The target is the ribonuclease P protein component from Halorhodospira halochloris.

Target sequence: MIARTPGKQGFPREARLLRRASYDQLLRNPEYVARVGGLRALVRENHRGHPRLGIMAPKRHLRRAVDRSRVKRLLRESFRTSVPADLGVDVVVGVTRDINSQSNKAVFRQLRQIWQRIQDRSCRSS

Starting minibinder sequence: QEEEIAKNLIDRLEFLLEMILNNKGGDWEFEGDGESEEIPYDPEYLFNLAVDMFIKALKKLGKVSEKAREVLKKVKEAYEEAKKKQ

Structure prediction before any mutation:
Amino acid sequence: MIARTPGKQGFPREARLLRRASYDQLLRNPEYVARVGGLRALVRENHRGHPRLGIMAPKRHLRRAVDRSRVKRLLRESFRTSVPADLGVDVVVGVTRDINSQSNKAVFRQLRQIWQRIQDRSCRSS
Amino acid sequence: QEEEIAKNLIDRLEFLLEMILNNKGGDWEFEGDGESEEIPYDPEYLFNLAVDMFIKALKKLGKVSEKAREVLKKVKEAYEEAKKKQ
Repeated sequence: MIARTPGKQGFPREARLLRRASYDQLLRNPEYVARVGGLRALVRENHRGHPRLGIMAPKRHLRRAVDRSRVKRLLRESFRTSVPADLGVDVVVGVTRDINSQSNKAVFRQLRQIWQRIQDRSCRSS
Repeated sequence: QEEEIAKNLIDRLEFLLEMILNNKGGDWEFEGDGESEEIPYDPEYLFNLAVDMFIKALKKLGKVSEKAREVLKKVKEAYEEAKKKQ
């Protein structure tokens, strides 16, 4: 029996496996690792011709749902506006310390540092 | 290159540590699509990955730092705690 029925909410099993396999590659063999403040990024080149973002927003450091939503929004917005749309990288950003006291501006500044480091690494290899 | 491999080991182990510690909840998004889910990995898988990374680094470098050993110990402790909750 080929597994086909999604376990929940219409998320197909094949999509989860593909998503997991991509993430496995990033976890096993990141090509670049950046750390700025309470943010840590694992980065790997992809062959898709566009950037992809993964986010780990743990309850340990972002206890309330509003805290996690805020950080995820800042990450998505910063990624969308600051990472070139044709840069073929997979990035997962994890929050590894409590950053709730930091202003949106401070978090954006830290994210721009991460994106700049990723871009500098990619341009250097060209 | 030896220094960067060693630095990457510590950062990678710390990332896995957070994944195991956060196994009980938190938001996980891939591709930035706004869809959240629980972390899709068993703590055992994450621990085995951490051990594999540590062994590969030891084989390649012939040694590992005290910090890397400390973080791996924390990873093992986190895995053992997560296993008790199963």

The structures and binding effects described here may be plausible, but all are computed and none has been measured.

The first mutant changes E to Q at position 18, in the binder's first helix. E18 forms a salt bridge with the target's R60, hydrogen-bonds to H61 and rests against T96. The mutant underperforms the starting design in silico. Q18 holds no lasting contact, and the binder's L21 loses touch with R60. Glutamine is about the same size as glutamate, so the missing charge is the likely cause.

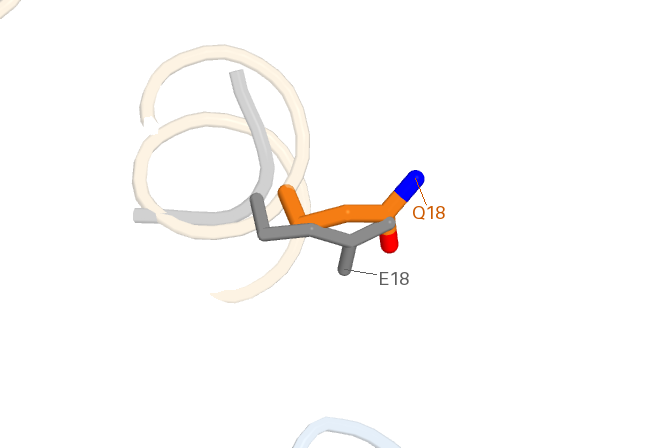
E to Q at position 18, with the old side chain gray and the new one orange; target residues are blue in these close-ups, but none is near enough to appear here. Here and below, any dashes link polar atoms that lie close in one sampled model; some don't hold up in repeat predictions, and the text doesn't count them.

Next is E to Q at position 29, in the binder's first strand. E29 pairs its backbone with the target's I55 and forms a salt bridge with K72. In silico, the mutant ties with the starting design. Q29 only grazes the target's M56, A57, K59 and R68, so the old contacts seem dispensable here.

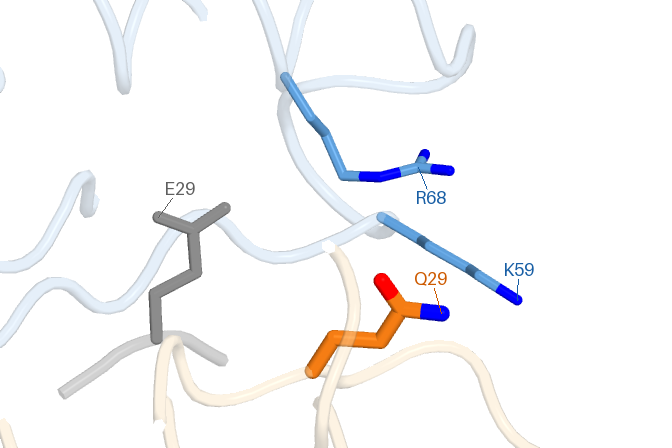
E to Q at position 29, with the target's K59 and R68.

In the first helix, N22 lies against the target's P58. Changing N to R at position 22 gives a mutant that underperforms in silico. The binder shifts, and R22 reaches the target's H61 and T96 and forms a salt bridge with D98. It also sits near the target's positive R97, while the binder's F15 loses L27 and V92. Repulsion and disturbed packing may outweigh the new bridge.

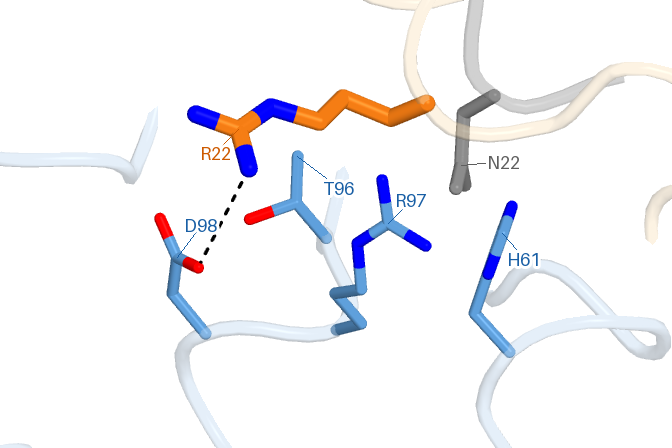
N to R at position 22, with the target's H61, T96, R97 and D98.

The mutation E to A at position 37 removes a second-strand charge that has no regular partner on the target. The computed result is essentially unchanged. A37 makes no lasting contact either, as expected of a position that contributes little to the interface.

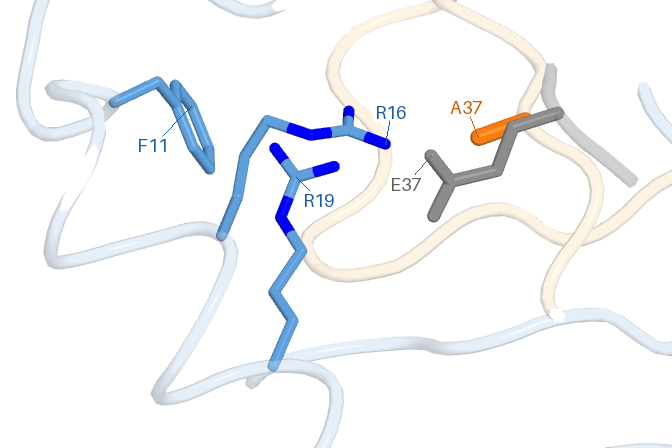
E to A at position 37, with the target's F11, R16 and R19.

Back in the first helix, R to A at position 12 shortens a residue that hydrogen-bonds to the backbone of the target's R28 and leans on P30. This mutant underperforms by a wide margin in silico. A12 still touches P30, but the hydrogen bond is gone, the binder shifts, and its D11 and E14 lose their salt bridges to the target's R40. The bond probably helps hold the helix in place.

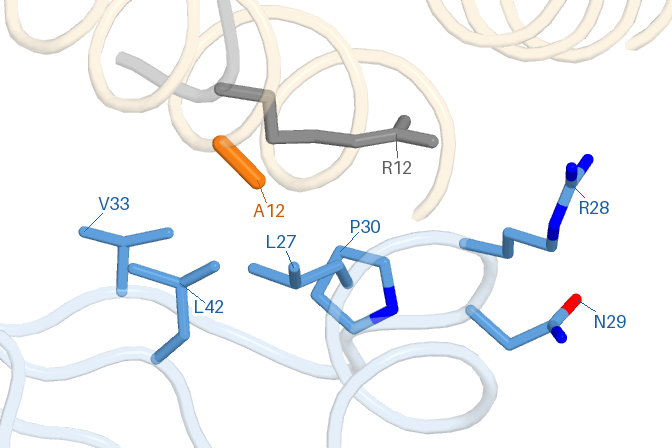
R to A at position 12, with the target's L27 through P30, V33 and L42.

E35, in the binder's second strand, has no consistent contact with the target. With E to H at position 35, the mutant comes out level with the starting design in silico. H35 also stays unengaged, and the loss of a hydrogen bond between the binder's Y41 and the target's D24 has no evident cost.

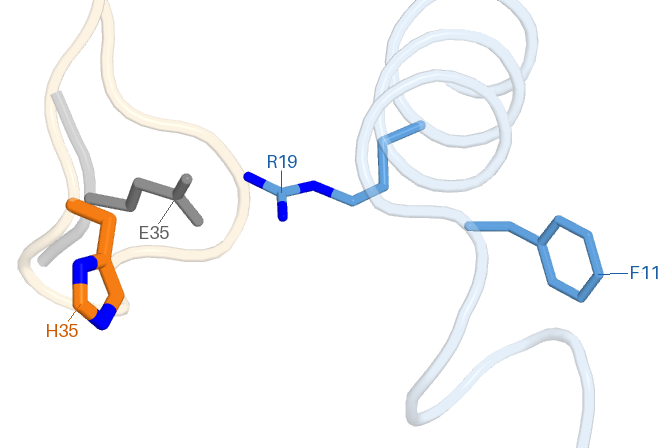
E to H at position 35, with the target's F11 and R19.

The next mutant combines E to Q at position 4, E to V at 18, E to R at 29 and E to N at 35. The first three glutamates form salt bridges with the target's R121, R60 and K72, respectively, while E35 is free. In silico, it matches the starting design. Q4 only brushes R121, V18 touches T96, R29 approaches the like-charged K59, and N35 stays free. New backbone bonds, from the binder's D27 to K59 and E31 to I55, may offset the lost bridges. The starting design remains the best so far.

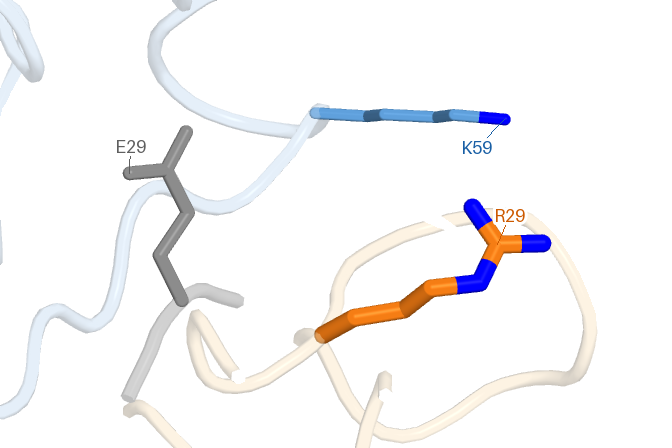
E to R at position 29, with the target's K59.

In a binder loop, D to E at position 33 lengthens a side chain that just skims the target's R19. This makes no real difference in silico. E33 skims the target's R13 and L18 instead, apparently trading one marginal contact for another.

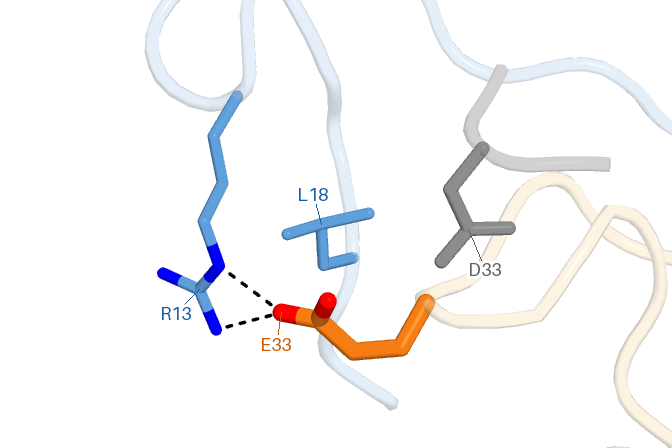
D to E at position 33, with the target's R13 and L18.

E to S at position 18 replaces the partner of the target's R60, H61 and T96 with a small polar residue. The mutant underperforms in silico. Of those partners, S18 keeps only T96. Both single mutations here suggest that glutamate's charge matters, although the earlier mutant containing V18 shows that its loss can be tolerated in another combination.

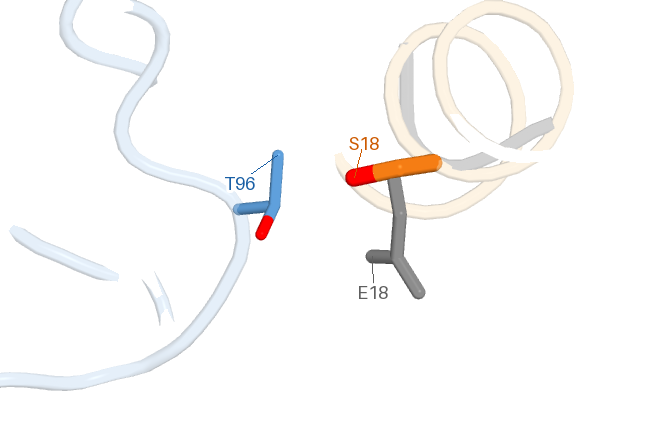
E to S at position 18, with the target's T96.

Now come R to H at position 12, G to I at 32, D to G at 33 and L to A at 49. R12 bonds to the backbone of the target's R28 and touches P30, G32 has no partner, D33 skims R19, and L49, in the second helix, lies against L27 and R28. The mutant outperforms the starting design in silico and becomes the best design so far, with all four mutations carried forward.

H12 keeps P30 and bonds to the backbone of the target's L27, preserving the kind of anchor that alanine could not supply. I32 brushes R19, G33 is free, and A49 retains R28. The binder also gains a hydrogen bond from N8 to the target's V33 backbone and a salt bridge from D52 to R28. Any of these changes could contribute.

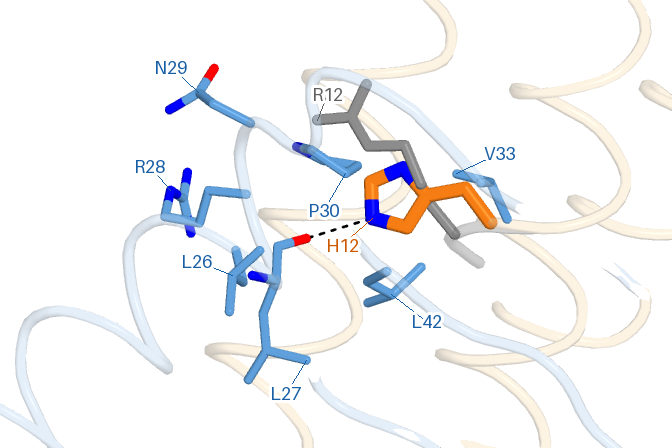
R to H at position 12, with the target's L26 through P30, V33 and L42.

On this new background, a mutant takes E to H at position 14, F to V at 30, E to L at 37 and K to L at 56. E14 forms a salt bridge with the target's R40, F30 rests on R20 and Y23, E37 is free, and K56 hydrogen-bonds to N29. It badly underperforms the best design so far in silico. No reliable binding arrangement emerges, so there are no new contacts to interpret. Weakening several separate footholds at once may be too much.

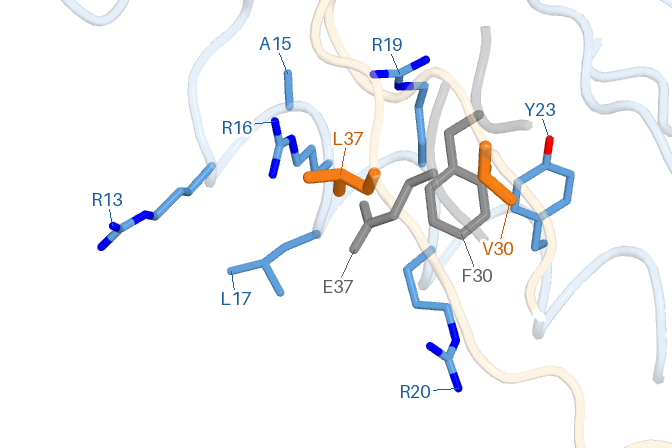
F to V at position 30 and E to L at 37, laid onto the earlier design's pose, with target residues including R16, R19, R20 and Y23.

Another set is Q to Y at position 1, L to R at 16, D to E at 27 and N to Q at 48. Q1 is free, while L16 and N48 graze the target's L27 and R28, respectively. The binder's D27 pairs its backbone with A57 and forms salt bridges with R68 and K72. In silico, the mutant underperforms severely. Its placement is too uncertain to explain why, though a new charge beside the target's hydrophobic L27 is one suspect.

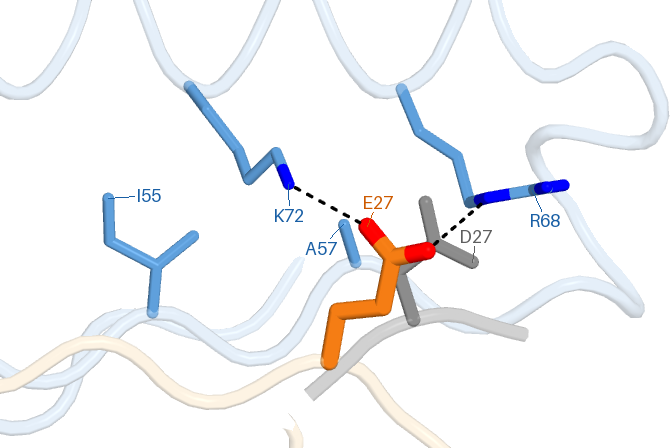
D to E at position 27, with the target's I55, A57, R68 and K72.

D to E at position 27 also appears alongside E to R at 4, E to Q at 18 and K to E at 56. The original residues engage the target's A57, R68 and K72 (D27), R121 (E4), R60, H61 and T96 (E18), and N29 (K56). This mutant underperforms heavily in silico. E27 switches to a salt bridge with K59, R4 faces the like-charged R121, Q18 keeps only T96, and E56 loses contact. Poorer charge matching is a plausible cause, though no one mutation can be blamed.

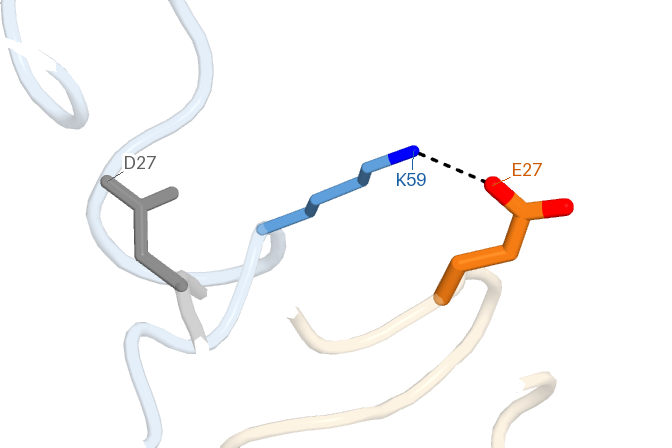
D to E at position 27, with the target's K59.

The following mutant has E to S at position 4, E to L at 29, Y to L at 45 and K to R at 56. E4 bridges to the target's R121. E29 now makes backbone bonds with Y23 and I55 and salt bridges with K72 and R76, while Y45 contacts D24 and R28, and K56 bonds to N29. The combination underperforms in silico. The binder shifts: S4 lets go, L29 pairs with A57 and touches K59 and R68, and L45 keeps only R28. R56 retains N29 and adds a bond to the R28 backbone, which apparently cannot offset the losses.

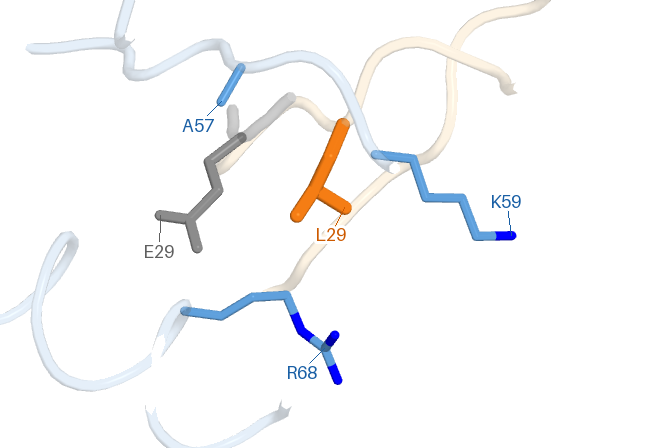
E to L at position 29, with the target's A57, K59 and R68.

Next are D to Y at position 11, G to W at 25, W to L at 28 and K to S at 56. D11 touches the target's V33 and bridges to R35 and R40, G25 grazes P58 and K59, W28 lies on M56, and K56 bonds to N29. The result underperforms by a large margin in silico. Y11 keeps only V33 and L28 keeps M56, while W25 and S56 find no partners. The binder's E18 also loses its bonds to R60 and H61, so the added aromatic bulk seems to buy nothing while polar contacts disappear.

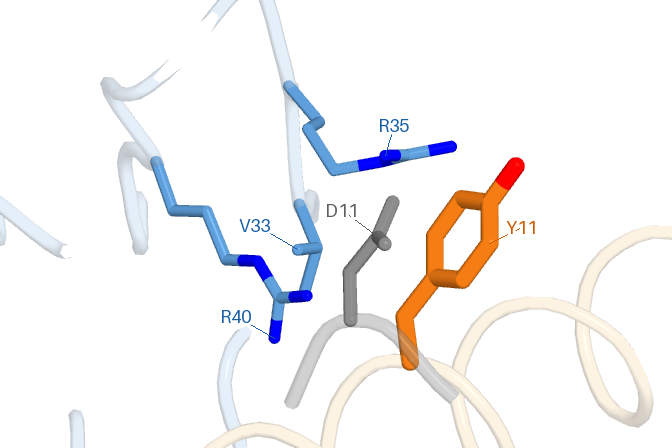
D to Y at position 11, with the target's V33, R35 and R40.

F to V at position 30 is then tested alone, shrinking the side chain that rests on the target's R20 and Y23. It underperforms in silico, though less than the earlier combination containing it. V30 touches Y23 and M56 but not R20, and the binder's N8 loses its hold on the target's V33. The broad aromatic ring probably seats the binder better than valine does.

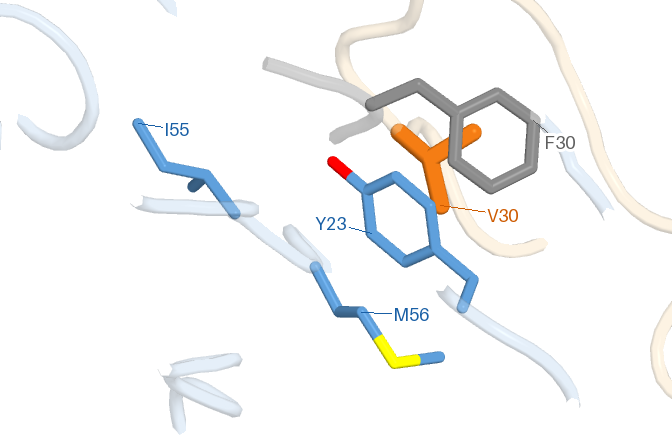
F to V at position 30, with the target's Y23, I55 and M56.

Three mutations follow together: N to S at position 8, D to N at 11 and D to G at 27. N8 bonds to the backbone of the target's V33, D11 bridges to R35 and R40, and D27 pairs with A57 and bridges to R68 and K72. In silico, this mutant outperforms the best design so far and takes its place, with all three mutations kept.

S8 retains the V33 backbone bond and N11 adds its own, while G27 pairs with the backbone of the target's K59. Backbone hydrogen bonds and a more flexible loop may repay the lost salt bridges, but the credit belongs to the group.

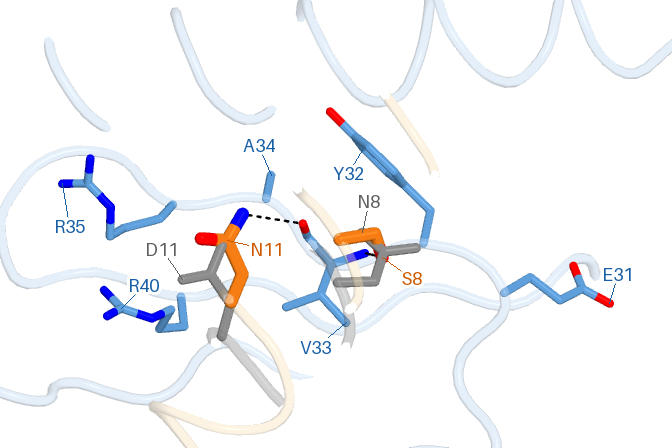
D to N at position 11 and N to S at 8, with the target's E31 through R35 and R40.

The binder's W28 now spreads over the target's M56, A57, P58 and V95. The mutant with W to V at position 28 outperforms it in silico and becomes the best design so far. V28 touches just M56 and P58, while the binder's E4 regains its salt bridge with R121. Valine suits strands and may let this one settle more comfortably. Leucine here had come with other mutations, so it offers no clean comparison.

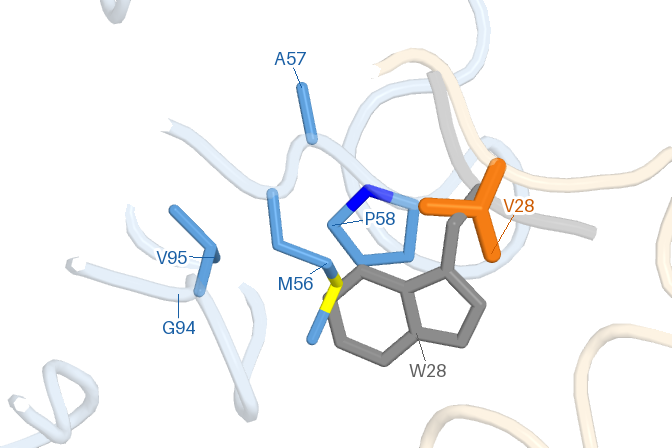
W to V at position 28, with the target's M56, A57, P58, G94 and V95.

From there, a mutant combines N to L at position 11, F to I at 15, G to W at 27 and D to Q at 52. N11 bonds to the target's V33 backbone, F15 nestles among L27, R40, L42, M56 and G94, G27 pairs with K59, and D52 bridges to R28. It underperforms drastically in silico. No dependable bound structure is predicted, leaving the cause open. Losing the central aromatic ring, removing polar bonds and crowding the loop could all play a part.

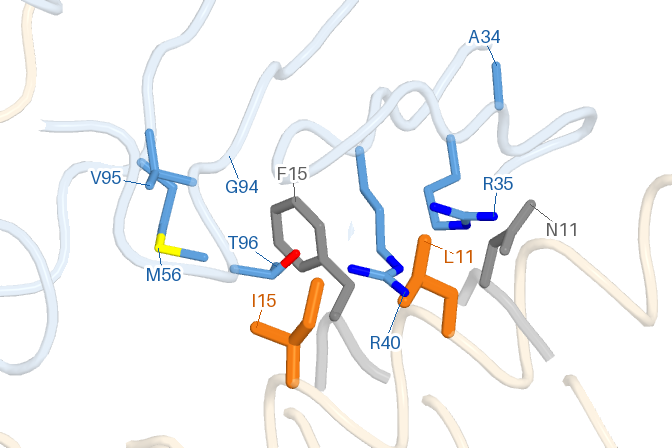
F to I at position 15 and N to L at 11, laid onto the earlier design's pose, with target residues including R35, R40, M56 and G94.

The best design overall is therefore the one that introduced V28, which also carries S8, N11, H12, G27, I32, G33 and A49. It far outperforms the starting design in silico, and its interface is predicted with confidence.

Final sequence: QEEEIAKSLINHLEFLLEMILNNKGGGVEFEIGGESEEIPYDPEYLFNAAVDMFIKALKKLGKVSEKAREVLKKVKEAYEEAKKKQ

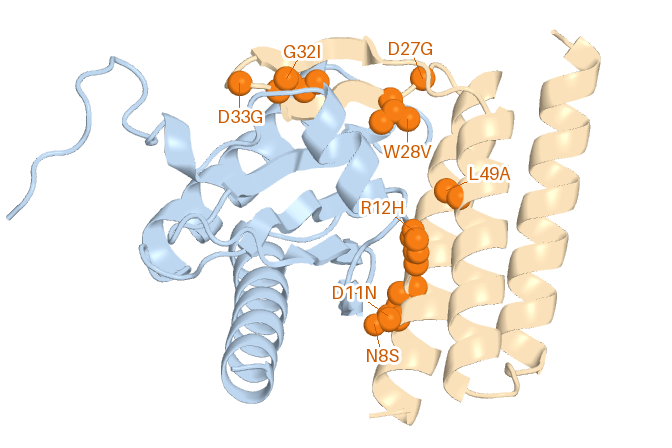
The final complex, with the target pale blue, the binder pale orange and side chains that differ from the start shown as orange spheres.

For this target, the predictions favor a helix with a hydrophobic center and polar anchors on either side. The binder's F15 and M19 cover the target's L27 and M56, although neither was varied alone. Compact polar residues at binder positions 8 and 11 bond to the target's V33 backbone, and position 12 wants a hydrogen-bond donor that reaches the backbone around L27 and R28. Glutamate is favored at 18, facing the target's R60 and H61.

Beside the helix, the predictions favor a loop and strand that pair with the target's backbone at I55, A57 and K59. The best design uses glycine at binder position 27, valine at 28 against M56 and P58, and phenylalanine at 30 against Y23. On the second helix, D52 and K56 engage the target's R28 and N29.

Acidic residues suit this arginine-rich surface, but the predictions do not need every salt bridge: the best design drops those from positions 11 and 27, and single mutations at 29, 33, 35 and 37 made little difference to the starting design. What they disfavor is alanine at 12, a neutral residue at 18 as a lone change, arginine at 22, valine at 30, and combinations that give up several anchors at once.